# A nanobody against a Frankia FHA domain

The starting design was a 113-residue nanobody, modelled against the strands and adjoining loops of an FHA domain-containing protein from Frankia. All structures and outcomes here were computed, and no affinity was measured.

Target: MRTRSWAAEVAPDRAYFDRGDDGSAVFPANAASRLIPLTGARSLIGRRSRSLSISPRIDLSLDPEDTGVSRSHAVLDHPPGGPLTVTDLGSSNGTRLGDDLKLLVKGVAVELADGDRLYLGSWTRITFHAR

Starting nanobody: QVQLVESGGGLVQPGRSLRLSCAASGYISDYVELAWYRQAPGKQRELVASIFENDITIYADSVKGRFTISRDNGKNTVYLQMNSLKPEDTAVYYCNVGFGDYWGQGTQVTVSS

A model of the two together, with the target as the first chain:
Amino acid sequence: MRTRSWAAEVAPDRAYFDRGDDGSAVFPANAASRLIPLTGARSLIGRRSRSLSISPRIDLSLDPEDTGVSRSHAVLDHPPGGPLTVTDLGSSNGTRLGDDLKLLVKGVAVELADGDRLYLGSWTRITFHAR
Amino acid sequence: QVQLVESGGGLVQPGRSLRLSCAASGYISDYVELAWYRQAPGKQRELVASIFENDITIYADSVKGRFTISRDNGKNTVYLQMNSLKPEDTAVYYCNVGFGDYWGQGTQVTVSS
């Protein structure tokens, strides 16, 4: 039974960006990483939308914005006593797991382990830390 | 702001079906996420099913294949079709919108032989 506290480390990833073929995206060379505690049972990964009254827990519309991330990109679920899981919500550019960038199947929950990395958008890496 | 009222609960025998409804006072189309949660006595509230604005659905493992969440935006109503009910499904079922922003008062479902 995993009863853990989780945090998400959000950072730009140069190697991931360089493997993409989006000539319009610009890598944010000066952006700092962010460490975001996951304090609820459910956390949205996305970009803020005033029209949908959305403020994602992991908000990729903050400066610098990753416009390759969908507004409702993926959701993290951490039920009491259960694992942390991620589900891609049919994002435009997909959600990828691990160094081989395996594309997640939309709508299918995938369990995350301590140290797992997600890649999304044009340059975003999210690393998950169990405490 | 939005008020949610669940209905459709009751006492049923194992293997039977129930359909829960959640009527909203506002437009459910304004919310990216609509969900059903449940809480059994002495347990924490848990997600049962959610449906997103693009109709992607997420189900708890314990209900997959048996429960279906749906919505009718024109009627401002969220539904939970519950088939093949088991005693373990006994709980108060809550409608939720907005990633926990608004909750109904709940409807009791009891599955007993």
């Amino acid at each position: 039974m995993r009863t853990r506290s989780w945090a998400a480390e959000v950072a730009p990833d140069r190697a991931y960006f360089d493997r993409g073929d989006d000539g319009s995206a610009v890598f944010p060379a000066n952006a700092a990483s962010r460490l975001i505690p996951l304090t609820g049972a459910r956390s949205l990964i996305g970009r803020r939308s005033r029209s949908l009254s959305i403020s994602p827990r992991i908000d990729l519309s903050l400066d610098p914005e990753d416009t390759g991330v969908s507004r409702s990109h993926a959701v993290l679920d951490h039920p009491p006593g259960g694992p942390l899981t991620v589900t891609d919500l049919g994002s435009s550019n997909g959600t990828r797991l691990g160094d081989d960038l395996k594309l997640l199947v939309k709508g299918v929950a995938v369990e995350l382990a301590d140290g797992d990395r997600l890649y999304l958008g044009s340059w975003t890496r999210i690393t998950f830390h169990a405490r | 702001q939005v008020q949610l009222v669940e209905s459709g609960g009751g006492l049923v025998q194992p293997g039977r079906s129930l359909r829960l409804s959640c009527a909203a006072s506002g437009y459910i189309s304004d919310y990216v996420e609509l969900a059903w949660y449940r809480q059994a006595p002495g347990k924490q509230r848990e997600l049962v099913a959610s449906i997103f604005e693009n109709d992607i659905t997420i189900y708890a493992d314990s209900v997959k294949g048996r429960f279906t969440i749906s919505r009718d935006n024109g009627k401002n109503t969220v539904y939970l079709q519950m088939n093949s009910l088991k005693p373990e499904d006994t709980a108060v079922y809550y409608c939720n919108v907005g990633f926990g922003d608004y909750w109904g008062q709940g409807t009791q479902v009891t599955v007993s032989s």

Numbering runs sequentially along each chain, without an antibody scheme. In CDR1, V32 rested on target I54, and E33 formed a salt bridge with target R42. In CDR2, S50 hydrogen-bonded to that arginine and N54 to the backbone of target L89, while F52, I56 and I58 covered target V75, T87, L89 and K106. F99 in CDR3 lay against target R42 and L44, and framework Q44 met target P80.

## CDR3 and the target's strands

The first candidate made the binder change F99V, replacing the ring that lay against target R42 and L44. Carrying it, the binder was predicted to be far weaker than the parent sequence, the best design so far, and it had no reliable modelled position. Valine probably could not span the arginine's stem and the leucine.

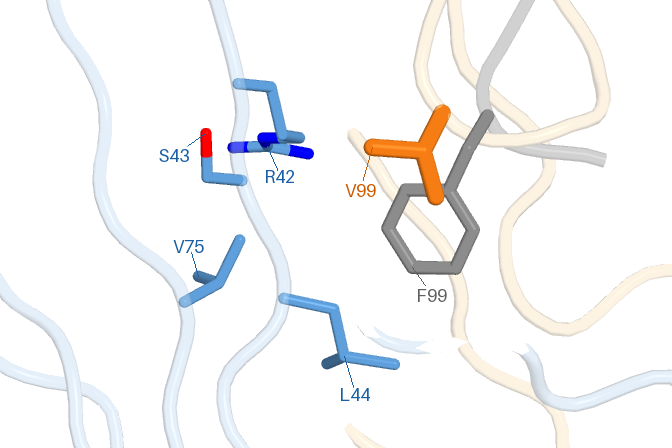
F99V near target R42, S43, L44 and V75, with the old side chain gray, the new one orange and target residues blue. In every panel, a dashed line is a polar contact in that particular model; the discussion ignores those that don't recur across predictions.

The next candidate paired I58T with D101A. I58 had touched target T87, whereas D101 had no lasting partner. This mutant was expected to bind much less avidly than the parent sequence, and its placement was uncertain. A more polar residue at 58 may have weakened the contact, but the changes were not tested separately.

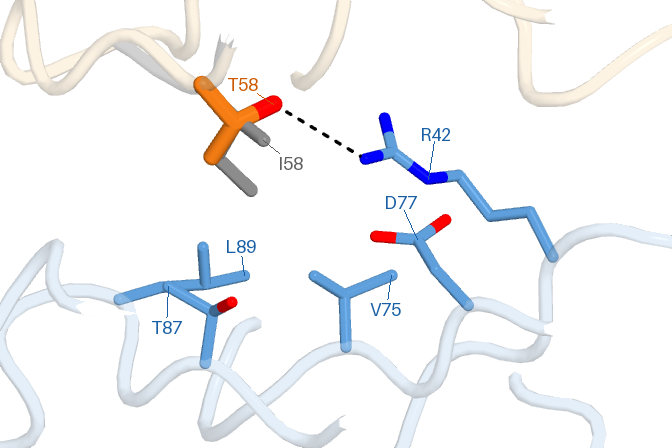
I58T near target R42, V75, D77, T87 and L89.

E53L was then combined with F99V. E53 had only grazed target L52 and S72, while F99 contacted target R42 and L44. The predicted effect on binding was strongly unfavorable, with no dependable docking. Since F99V had done this alone, little could be learned about leucine at 53.

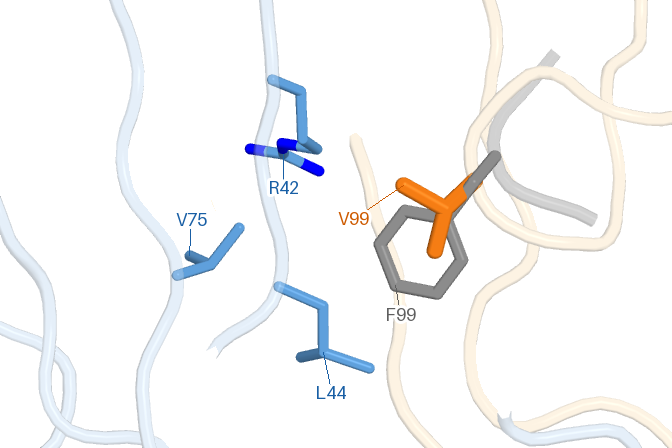
F99V beside target R42, L44 and V75.

F99Y added a hydroxyl to the ring facing target R42 and L44. The predictions classed it as sharply affinity-reducing and left the complex unresolved. An aromatic ring was evidently insufficient, perhaps because the hydroxyl lacked room or a hydrogen-bonding partner.

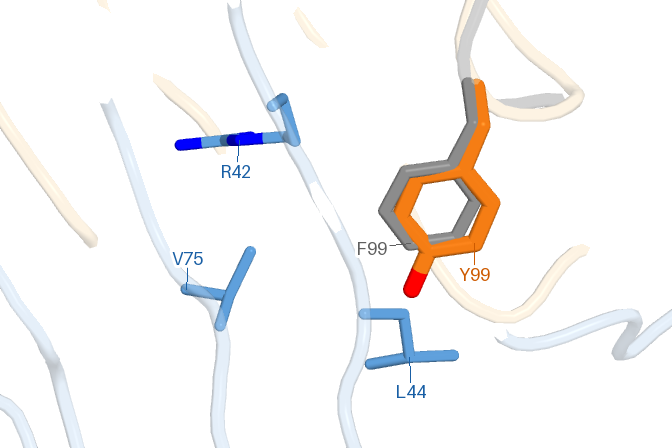
F99Y with target R42, L44 and V75.

F99T put a small polar residue in place of the same contact with target R42 and L44. Carrying it, the binder was probably much weaker than the parent sequence, according to a model that could not place it securely. Together, the substitutions suggested that both size and a nonpolar character mattered here.

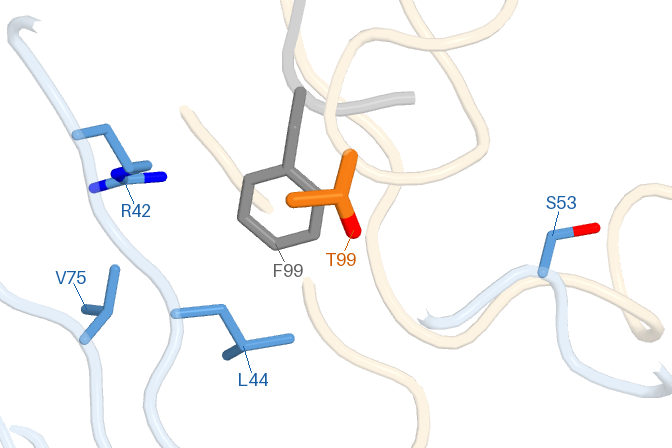
F99T near target R42, L44, S53 and V75.

## CDR1 and CDR2 around target R42

E33G removed the carboxylate paired with target R42, and I58V shortened the side chain on target T87. The double mutant was expected to bind far less avidly than the parent sequence, and no clear binding mode emerged. Losing the salt bridge was a plausible cause, although I58V could have contributed.

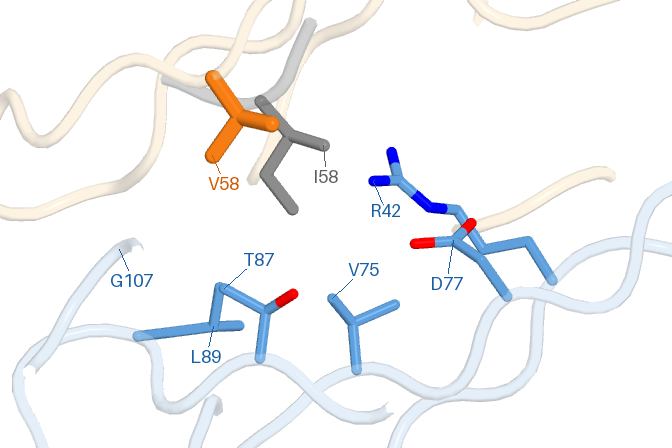
I58V near target V75, D77, T87 and L89.

Another candidate joined E33D, shortening the acid at target R42, with F52L, replacing the ring on target V75 and L89. The computed effect was highly unfavorable, and the binder's position was unsettled. Charge and hydrophobicity were preserved, so reach or shape may have mattered at either site.

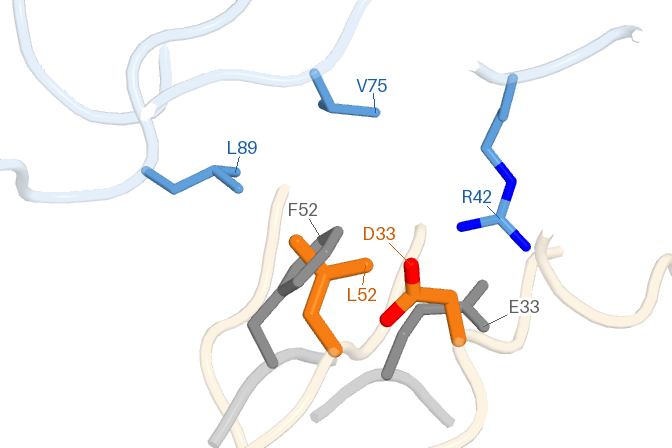
F52L and E33D with target R42, V75 and L89.

E33D, S50W and I56L came together. E33 and S50 had both bonded to target R42, and I56 had touched target L89 and K106. This candidate was classed as greatly reducing predicted affinity, with no trustworthy arrangement. Tryptophan might have crowded the arginine, but no single change could be blamed.

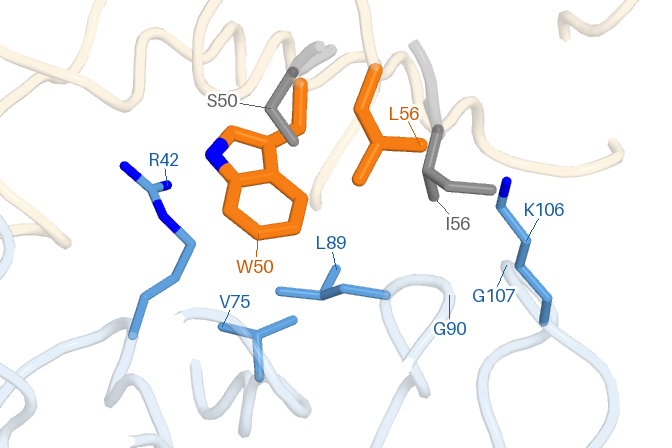
I56L and S50W near target R42, L89 and K106.

## CDR2 along target L89

N54G removed the side chain bonded to the backbone of target L89, while I58F enlarged the residue on target T87. Carrying both, the binder was predicted to be weaker than the parent sequence, and its orientation was doubtful. A looser turn or an oversized ring could each have been responsible.

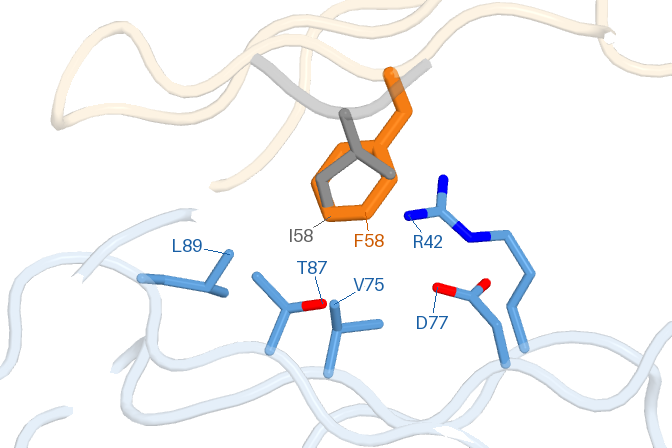
I58F near target V75, D77, T87 and L89.

N54T altered the same hydrogen-bond donor, and I56F replaced the isoleucine on target L89 and K106. This mutant was expected to bind more avidly than the parent sequence and took its place. F56 spread across target L89, G90, K106 and G107, and binder V32 reached target L44. T54 had no stable contact, and binder Q44 and I58 lost target P80 and T87. Broader coverage by the ring may have outweighed those losses, though its contribution was not isolated.

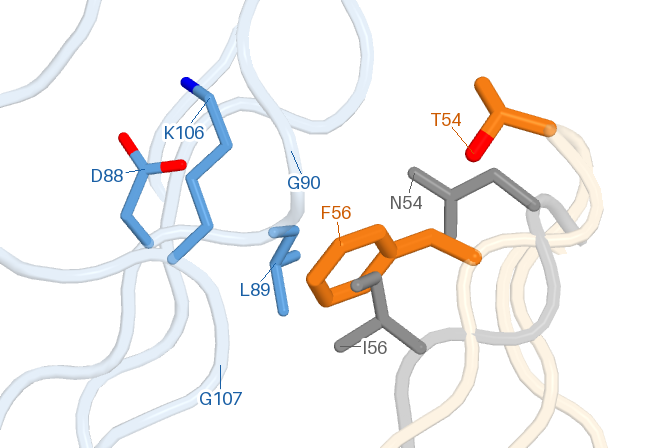
I56F and N54T beside target L89, G90, K106 and G107.

From this new parent sequence, E33N neutralized the partner of target R42, and F56Y added a hydroxyl to the ring over target L89, G90, K106 and G107. The predicted effect was strongly unfavorable, leaving no credible docked structure. As with E33G, losing the charge was a reasonable suspect, but the tyrosine could not be excluded.

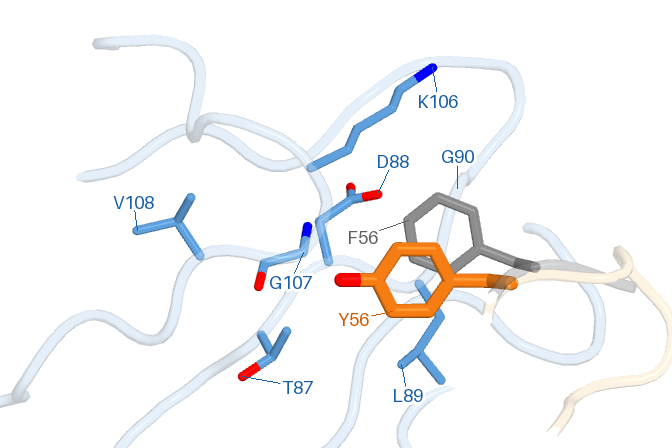
F56Y near target L89, G90, K106 and G107.

D30R, E53D and F56I followed. D30 had hydrogen-bonded through its backbone to target S53, E53 now bonded to target S72, and F56 covered target L89, G90, K106 and G107. The candidate was classed as greatly enhancing predicted affinity and became the parent sequence.

R30 kept a backbone bond to target S53, D53 retained target S72, and the restored I56 touched target L89, K106 and G107. Binder F52 gained contact with target V75, I58 regained target T87, and T54 bonded to the backbone of target L89. The shorter acid may have let CDR2 sit closer, but the gain belonged to the changes as a group.

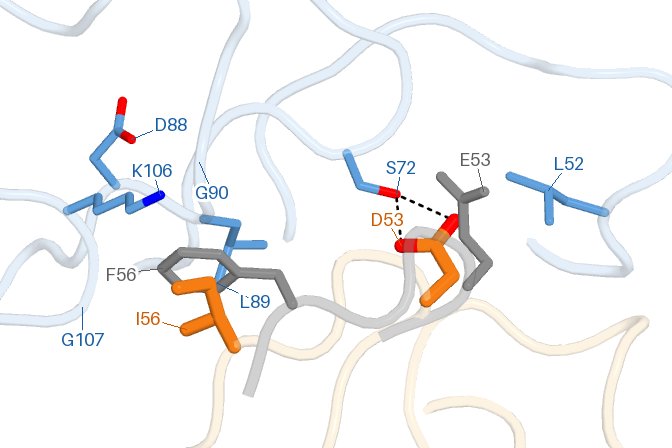
F56I and E53D with target L52, S72, L89, K106 and G107.

## The target's L52 loop and neighboring strands

D53I replaced the aspartate hydrogen-bonded to target S72. Carrying it, the binder was predicted to be weaker than the parent sequence. Isoleucine merely brushed target L52 and S72, and its inability to accept a hydrogen bond probably explained the decline.

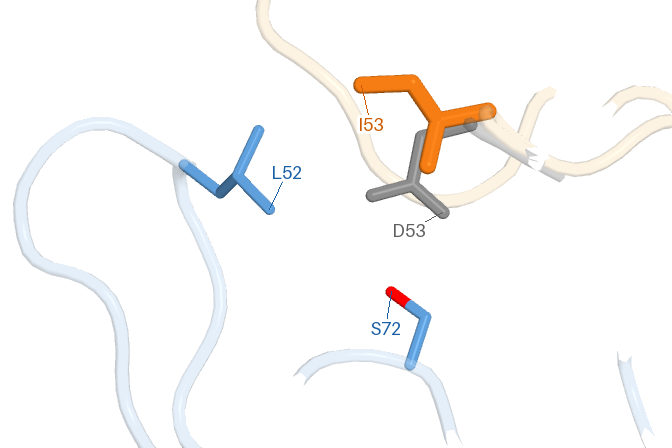
D53I beside target L52 and S72.

F52M exchanged the ring on target V75 and L89 for a flexible chain. The mutant was expected to bind far less avidly than the parent sequence. M52 reached only target L89, while binder V32, D53 and F99 lost their contacts with target L44, S72 and R42, respectively. The rigid ring seemed to have helped seat all three CDRs.

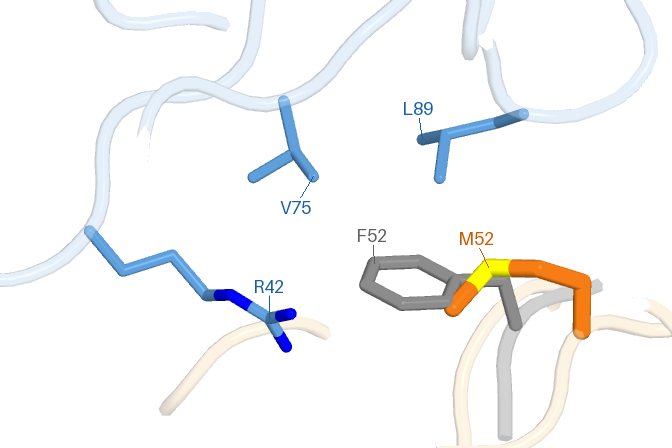
F52M with target R42, V75 and L89.

V32F enlarged the CDR1 residue touching target L44, L52 and I54. Its predicted effect was favorable, and it was carried forward. F32 lay against target L44 and I54 and formed a backbone-to-backbone hydrogen bond with target L52. Binder F99 left target I54 and gained target S43 and V75. The larger side chain probably filled this hydrophobic patch more completely.

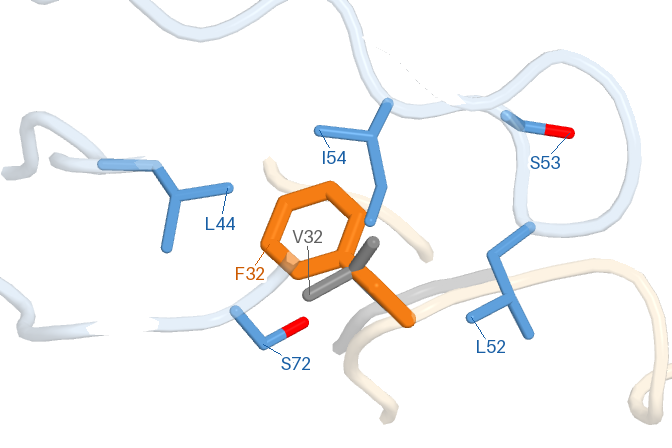
V32F near target L44, L52, S53 and I54.

Y31N, D53Y and F99W were made together. Y31 had skimmed target L52 and S53, D53 had touched target L52 and bonded to S72, and F99 had covered target R42, S43, L44 and V75. The predictions classed this candidate as severely affinity-reducing and could not position it. Either enlarged side chain might have caused crowding, though no change was isolated.

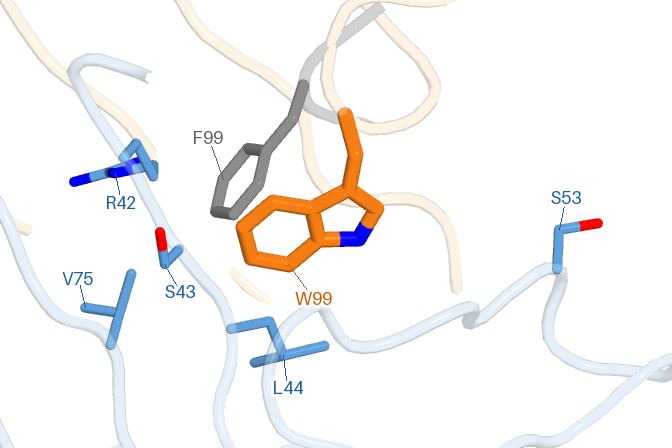
F99W near target R42, S43, L44 and V75.

F52E put a charge in place of the ring on target V75 and L89, while D53T replaced the acid at target L52 and S72. Carrying both, the binder was predicted to be far weaker than the parent sequence, with no convincing placement. Burying a carboxylate against nonpolar residues was probably costly, although D53T may have shared responsibility.

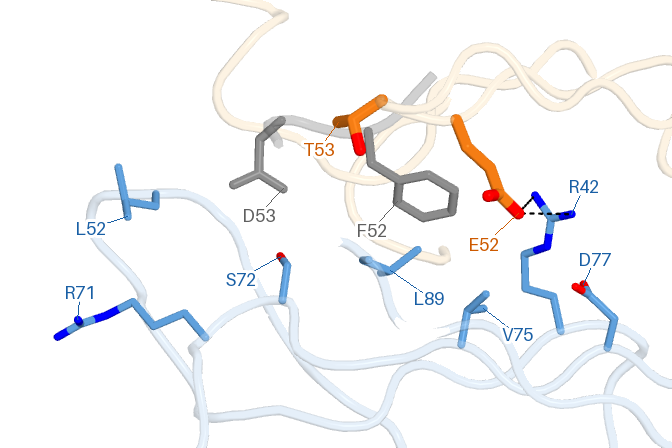
F52E and D53T near target L52, S72, V75 and L89.

## What the target wants from a binder

The best design overall was the V32F candidate, which differed from the start by D30R, V32F, E53D and N54T. Its modelled interface was confident, and it was predicted to bind far better than the starting design.

Final nanobody: QVQLVESGGGLVQPGRSLRLSCAASGYISRYFELAWYRQAPGKQRELVASIFDTDITIYADSVKGRFTISRDNGKNTVYLQMNSLKPEDTAVYYCNVGFGDYWGQGTQVTVSS

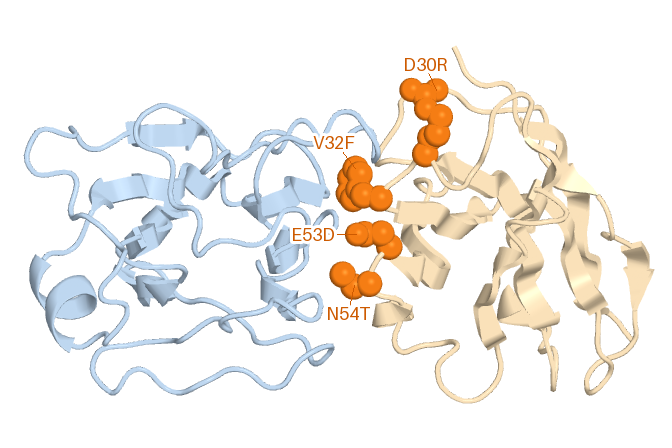
The final complex, with the target pale blue, the binder pale orange and side chains that differ from the start as orange spheres.

The predictions favored phenylalanine at three binder positions: 32 against target L44 and I54, 52 against target V75 and L89, and 99 across target R42, S43, L44 and V75. They also favored a hydrogen-bond acceptor at 53, aspartate in the best design, facing target S72.

With less certainty, because these positions changed only in combinations, they favored binder E33 and S50 around target R42, T54 at the backbone of target L89, and isoleucines at 56 and 58 over target L89, K106 and T87. Binder R30 touched target S53 through its backbone, so a need for arginine was not established.

The predictions argued against smaller or hydroxyl-bearing residues at binder position 99, methionine at 52 and isoleucine at 53. More tentatively, they discouraged a charge at 52 and any shortening or neutralizing of the glutamate that held target R42.